The target is a glycosyl transferase family protein from Cellulomonas, and the binder is an 88-residue minibinder.

Target sequence: MSAQDFTVQVATQRRIDGALVAVGGVDVADGELRVHVGVGHPGAGRPAWLAVGRSLTVPGWGALHVRDVDLAAPGRGLFSFEPEPGRSPAGGARQVGS

Starting binder sequence: SIKEGEERPAVVFSLPFKDKDGKEKKTNLILFIESENVKIEDLIEQLKEQVKEIKKEVSPEDIKSIKVILKNEKYKSLEDKVIELLLQ

Backbone model:
Amino acid sequence: MSAQDFTVQVATQRRIDGALVAVGGVDVADGELRVHVGVGHPGAGRPAWLAVGRSLTVPGWGALHVRDVDLAAPGRGLFSFEPEPGRSPAGGARQVGS
Amino acid sequence: SIKEGEERPAVVFSLPFKDKDGKEKKTNLILFIESENVKIEDLIEQLKEQVKEIKKEVSPEDIKSIKVILKNEKYKSLEDKVIELLLQ
């Protein structure tokens, strides 16, 4: 499965493969760009600050990778999503001969 | 409801504060809006969970310095509830 690139603006949420990805804020801490991000999916845990290059893995959904952070107002996180192996994406492939 | 790939407003409360050493810190409360018909009670339950976790990580003295900044005008009425939960 190939990764899916997307962005989320601060104070917004986006549906990615069935789950909501929301961004609460962006900043710089200890010289690192960070995004405060949460995933609305069972097992994702509470929203957390993630630096560029870090990932959040959620069983039953997949991995959210922080690729970059744009500090220009209003702020946004740049992510890629990698589905859990063997999981069908929303909208799924159809079987031949169904 | 929010369709696959669609971006819509979320409810975010920004909580800037200072710790005992005067160092500026911040966190956010993020509430997911599954559909336009989300009930306020469901949003309140999300708030309670996140405030509980914040209180485990922030001392009572630091909580007193928290400023609650709503970034989404539609849910302004939740501001008083956030303050109430933080001060319990």

Nobody has measured binding here; every structure and every effect described below is the output of a structure prediction model.

The first variant combines V12Q, I33A and E34F in the binder. It is predicted to weaken binding greatly, so the starting design remains the current lead. In that design V12, on the second strand, lies against the target's A11 and G24. I33, in a loop, gives a backbone H-bond to Q13, and its neighbor E34 forms a salt bridge with R15 and covers L20. The model finds no position for the variant that it trusts, so there are no new contacts to compare. Phenylalanine cannot keep the salt bridge, which may be part of the problem, but the three replacements are not separated.

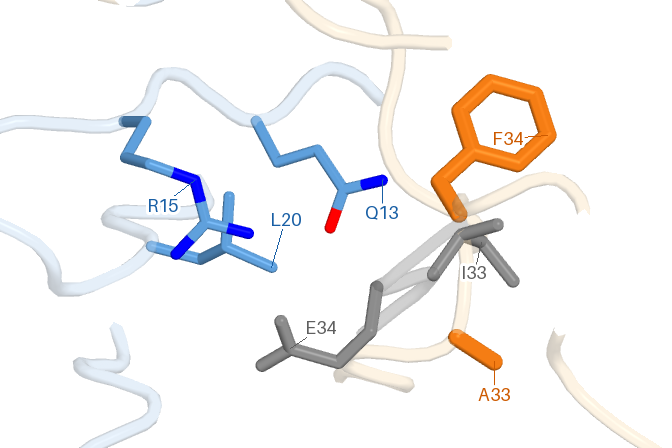
E34F and I33A, with the variant laid onto the earlier design's pose, near target residues Q13, R15 and L20; old side chains are gray, new ones orange and the target's residues blue. Here and below, any dashes link polar atoms that lie close in one sampled model; only those that persist from model to model count as bonds in the text.

Next come I2L, E6D and E7Y, all near the start of the binder. Predicted binding is reduced, and none of the three is kept. I2 sits on the target's Q13 and L20 and has a backbone H-bond to R15; L2 makes only slight contact with I16. D6 loses the backbone pairing with R15 that E6 has. On the first strand, E7 forms a salt bridge with R14, H-bonds to T12 and the backbone of Q9, and Y7 keeps only the packing on T12. Losing a negative charge beside an arginine probably hurts, though the other two replacements also cost contacts.

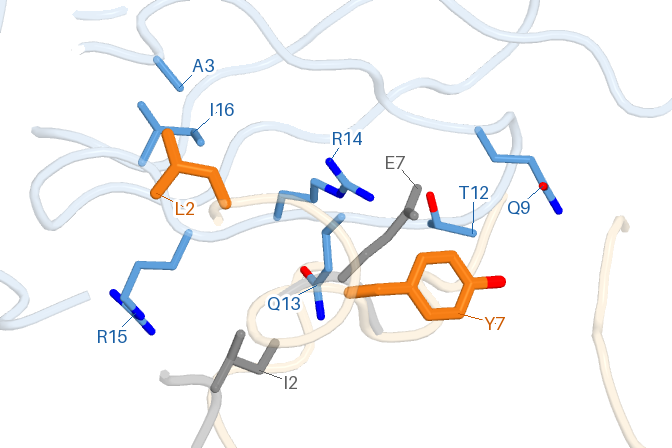
E7Y and I2L, with target residues including Q9, T12, R14, R15 and I16.

E7Y returns with a different partner, E53G on the first helix. This pair too is predicted to be harmful, and the current lead stands. Y7 does better for contacts this time: it packs on the target's Q9, T12 and R14 and H-bonds to Q9. It still has no charge to offer R14. At the other site, G53 hardly reaches R46, which E53 had packed against. Either loss could contribute.

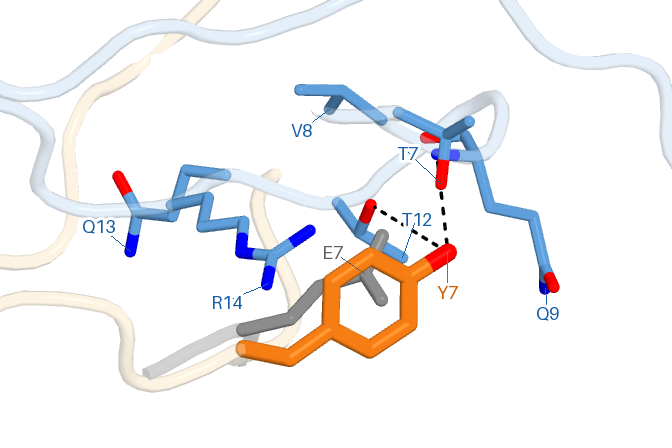
E7Y, with target residues T7, V8, Q9, T12, Q13 and R14.

I30W, on the third strand, is paired with E57D on the first helix. Predicted binding is reduced by a wide margin, and both are dropped. Residue 57 has no steady target contact before or after, so suspicion falls on the tryptophan. I30 packs on the target's G24, H36 and P47; W30 keeps all three and adds A22 and V37. The contact list therefore doesn't explain the drop. One inference is that the side chain is simply too bulky for this spot.

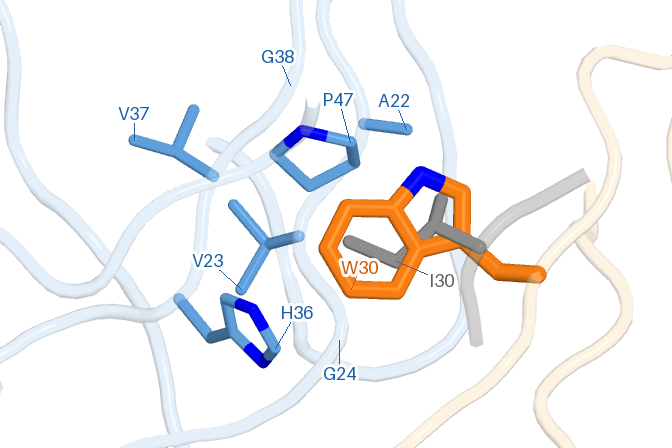
I30W, with target residues A22, V23, G24, H36, V37, G38 and P47.

Two polar replacements follow: N28S on the third strand and L70N in a loop. Together they are predicted to strengthen binding, and both are carried forward in a new current lead. N28 packs on the target's G24 and H36 and H-bonds to H36. S28 keeps the H-bond and the packing on G24 but gives up the packing on H36, while the binder's T27 gains an H-bond to W49. Residue 70 has no steady contact either way. The smaller serine may fit more easily here, but the contacts only partly account for the gain.

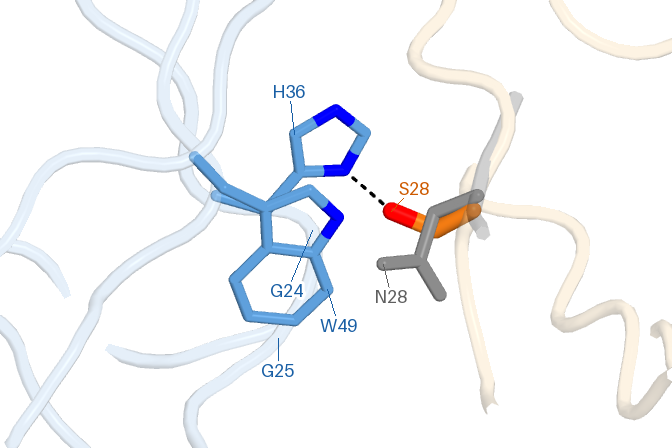
N28S, with target residues G24, G25, H36 and W49.

On this new lead, E7Q, A10L and K26A are tried together. The set is predicted to be very harmful and is discarded. Q7 is a close mimic of E7: it still H-bonds to T12 and the backbone of Q9, and H-bonds to R14 as well, but it is neutral and so has no salt bridge. In the loop after the first strand, L10 keeps the backbone pairing with the target's A11 and adds packing on A11 and A22. Residue 26 only grazes W49 in both versions. The missing charge at position 7 is one plausible cause; the bulkier L10 is another.

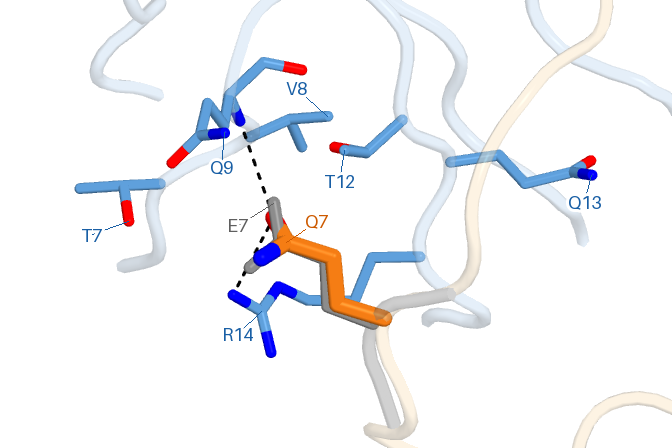
E7Q, with target residues T7, V8, Q9, T12, Q13 and R14.

G5Y, on the first strand, is joined by T27L on the third. Predicted binding is reduced, and the current lead is unchanged. G5 makes backbone H-bonds with the target's R14 and R15. Y5 keeps the one to R14 and packs on R14, R15 and I16, but the pairing with R15 is gone, and nearby I2 loses all its contacts. L27 cannot make the H-bond that T27 has with W49. A large side chain in place of glycine probably disturbs this edge, though T27L may share the blame.

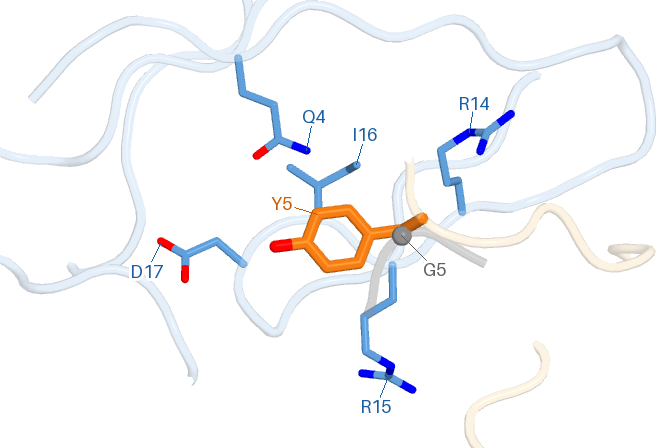
G5Y, with target residues Q4, R14, R15, I16 and D17.

Another triple replaces P9S, V12S and I30M. It is predicted to weaken binding greatly, and nothing is kept. S9 retains the backbone H-bond to the target's Q13 that P9 has. S12 loses the packing on A11 and makes only slight contact with G24 and H36. M30 still covers A22, H36, V37 and P47, swapping G24 for V23. Elsewhere, the binder's T27, S28 and Q50 each lose a contact. Serine is small and polar, so it likely fills the greasy spot at position 12 poorly, but I30M is not cleared.

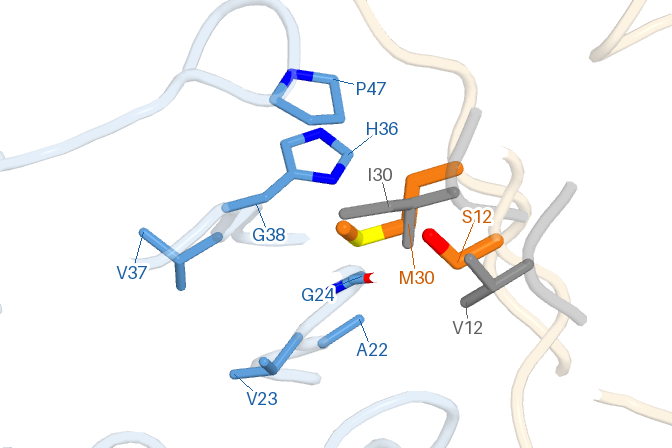
I30M and V12S, with target residues A22, V23, G24, H36, V37, G38 and P47.

S28K and E53R both put a positive charge on the binder. Predicted binding is essentially unchanged, so the current lead stays as it was, with S28 and E53. K28 gives up the H-bond to the target's H36 but packs on G24, G25, H36 and W49. R53 replaces a salt bridge with R46 by a like charge close to it. Meanwhile the binder's K26 gains a salt bridge with D27, while T27 and Q50 lose contacts. Gains and losses may roughly cancel.

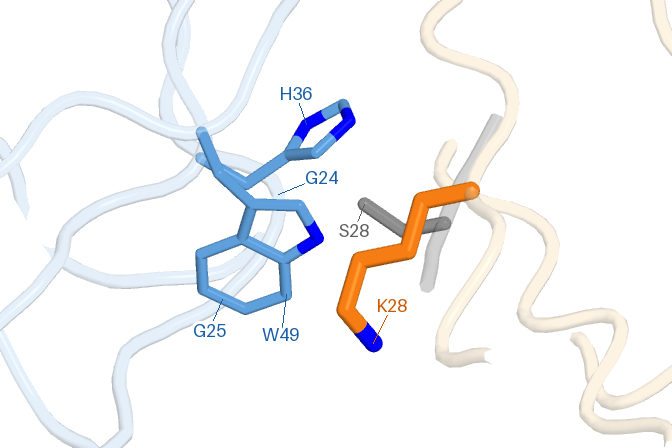
S28K, with target residues G24, G25, H36 and W49.

Position 7 is altered again, as E7L, alongside A10S. The pair is predicted to be harmful and goes no further. L7 packs on the target's V8, T12, Q13 and R14 but has neither H-bonds nor a salt bridge. S10 keeps the backbone pairing with A11 and adds H-bonds to the backbone of A11 and T12. T27 loses its H-bond to W49. A greasy side chain beside R14 seems a poor trade for a charged one, although A10S is not tested separately.

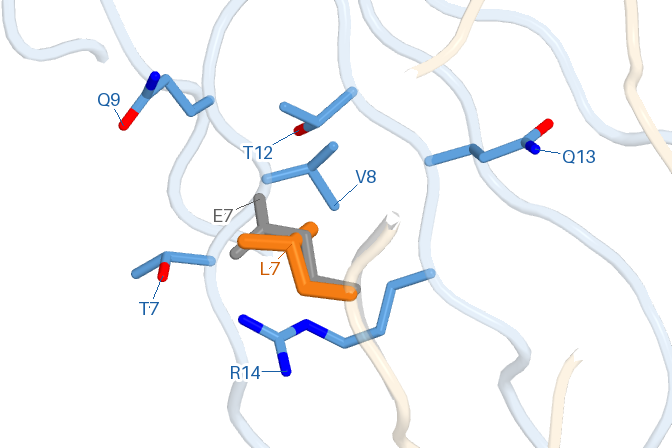
E7L, with target residues T7, V8, Q9, T12, Q13 and R14.

E4D shortens an acidic side chain in the first loop, and R8L comes with it on the first strand. Predicted binding is reduced by a large amount, and neither is adopted. E4 packs on the target's I16 and D17 and H-bonds to the backbone of D17 and G18; D4 keeps only the H-bond to D17. L8 holds the same backbone pairing with Q13 as R8, yet the binder's E6 loses its pairing with R15. The shorter acid probably reaches less of the loop, but R8L may matter too.

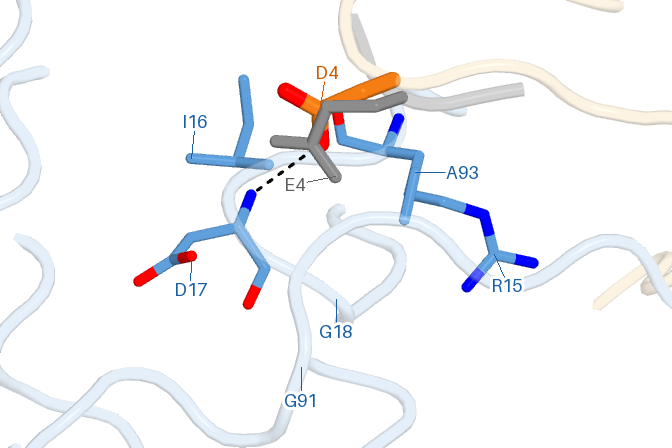
E4D, with target residues R15, I16, D17, G18, G91 and A93.

R8M and E34H come next. They are predicted to weaken binding, and the current lead holds. M8 again leaves the backbone pairing with the target's Q13 intact. H34 packs on L20 and G40 but lacks the salt bridge that E34 makes with R15, and the binder's E4 loses its packing on D17. The lost negative charge is the likelier reason, given that position 8 keeps its one contact.

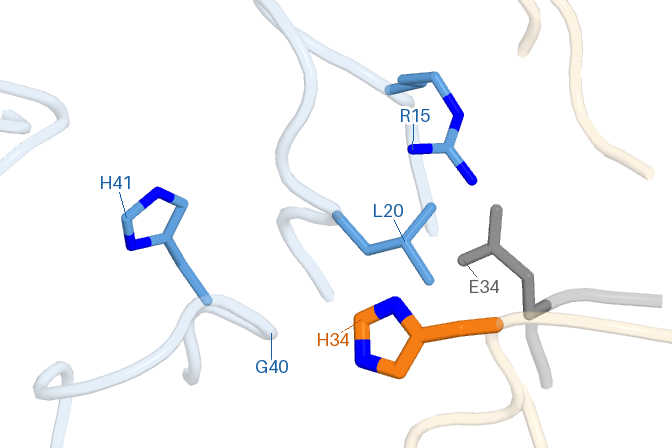
E34H, with target residues R15, L20, G40 and H41.

A10F, F32H and E34I alter three loop positions at once. Predicted binding is very much reduced, and all three are set aside. In the current lead, F32 is well buried against the target's L20, A22, G38, V39 and G40, A10 pairs with A11, and E34 pairs with R15. The model gives no trustworthy placement for the variant, so its contacts cannot be read. Exchanging F32 for a more polar histidine on a largely greasy patch is a reasonable suspect, but not an isolated one.

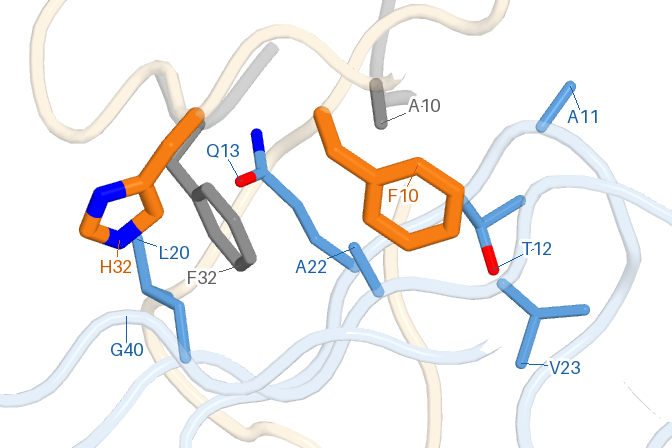
F32H and A10F, with the variant laid onto the earlier design's pose, near target residues A11, T12, Q13, L20, A22, V23 and G40.

E4Q, I33Y and E49K form the next variant. It is predicted to be harmful, and the lead does not change. Q4 still packs on the target's I16 and H-bonds to the backbone of D17, but loses the packing on D17 and the H-bond to G18. Y33 keeps its backbone H-bond to Q13 and packs on it. On the first helix, E49 just touches R46, and K49 does not. The set removes two negative charges and adds a positive one, which may suit this arginine-bearing surface less well.

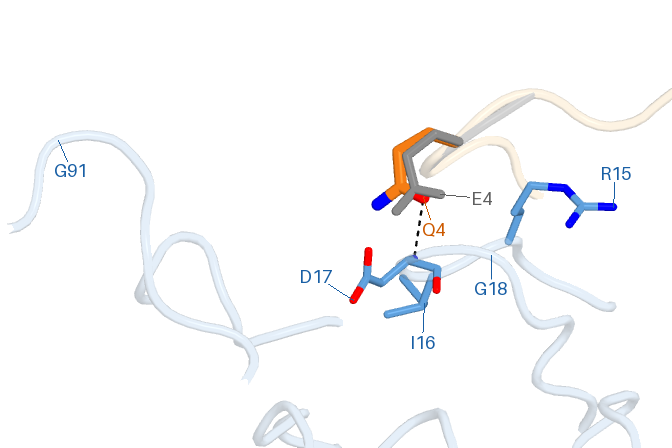
E4Q, with target residues R15, I16, D17, G18 and G91.

R8G, E24D and L47A are then combined. Predicted binding is improved, and all three join N28S and L70N in the new current lead. G8 makes the same backbone pairing with the target's Q13 as R8, whose side chain had no steady contact to lose. Residues 24, on the third strand, and 47, on the first helix, touch nothing steadily in either version. Elsewhere E34 gains a backbone H-bond to R15 and I69 packs on A11, while I30 lets go of A22. These small shifts may help, but they don't show which replacement matters.

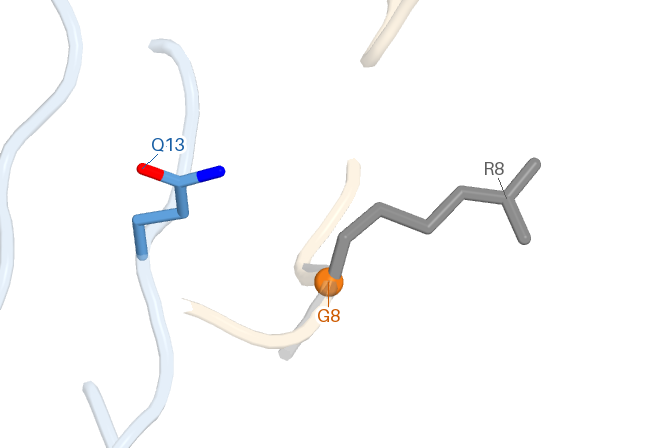
R8G, with target residue Q13.

From this lead, E7Y is tried with I33S. The pair is predicted to be very harmful, and neither is kept. Y7 leaves the target's Q9, T12 and R14 altogether and packs on G40, H41 and P42 instead. S33 loses the backbone H-bond to Q13 that I33 makes, and the binder's E4 and K26 each lose a contact. Such a changed set of partners suggests that the binder no longer sits as before, though which replacement causes it is unclear.

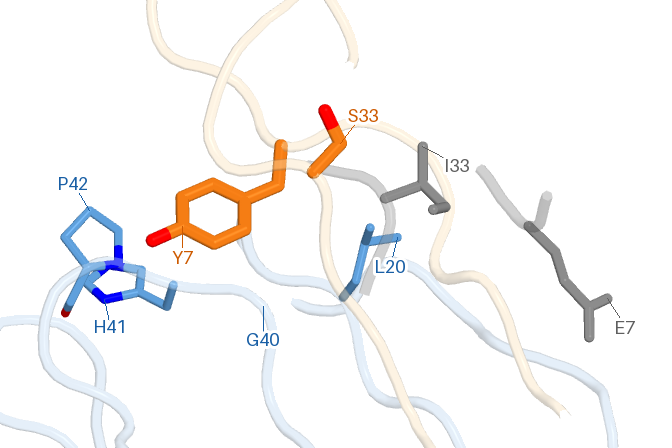
E7Y and I33S, with the old binder laid onto the new pose, near target residues L20, G40, H41 and P42.

The best design overall is therefore the one carrying R8G, E24D, N28S, L47A and L70N, whose predicted binding is far better than that of the starting design.

Final binder sequence: SIKEGEEGPAVVFSLPFKDKDGKDKKTSLILFIESENVKIEDLIEQAKEQVKEIKKEVSPEDIKSIKVINKNEKYKSLEDKVIELLLQ

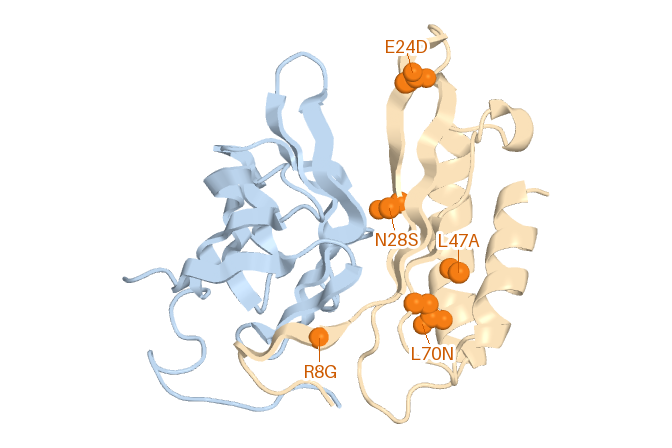
The whole final complex, with the target in pale blue, the binder in pale orange and the side chains that differ from the start as orange spheres.

What the predictions favor is a binder that pairs its first strand with the target's Q13 to R15 and meets the arginines with acids. Position 7 is the most consistent: glutamate beats tyrosine, glutamine and leucine, always in mixed variants, and only glutamate has the salt bridge with R14. Glutamate also looks best at 34, facing R15, and at 4, where neither aspartate nor glutamine keeps all the contacts with D17 and G18. Position 5 favors glycine, and position 8 tolerates it, since the backbone does the work there.

The greasy patch around A11, L20, A22 and G24 appears to want V12 and F32, with polar replacements best avoided, though none was tested alone. Position 30 favors a mid-sized isoleucine; tryptophan there is the clearest warning, because its partner change touches nothing. Position 28 accepts a small polar serine, and lysine does about as well alongside E53R. A10 and I33 are best left alone for now, as every variant that changes them is predicted to be worse, but always in company.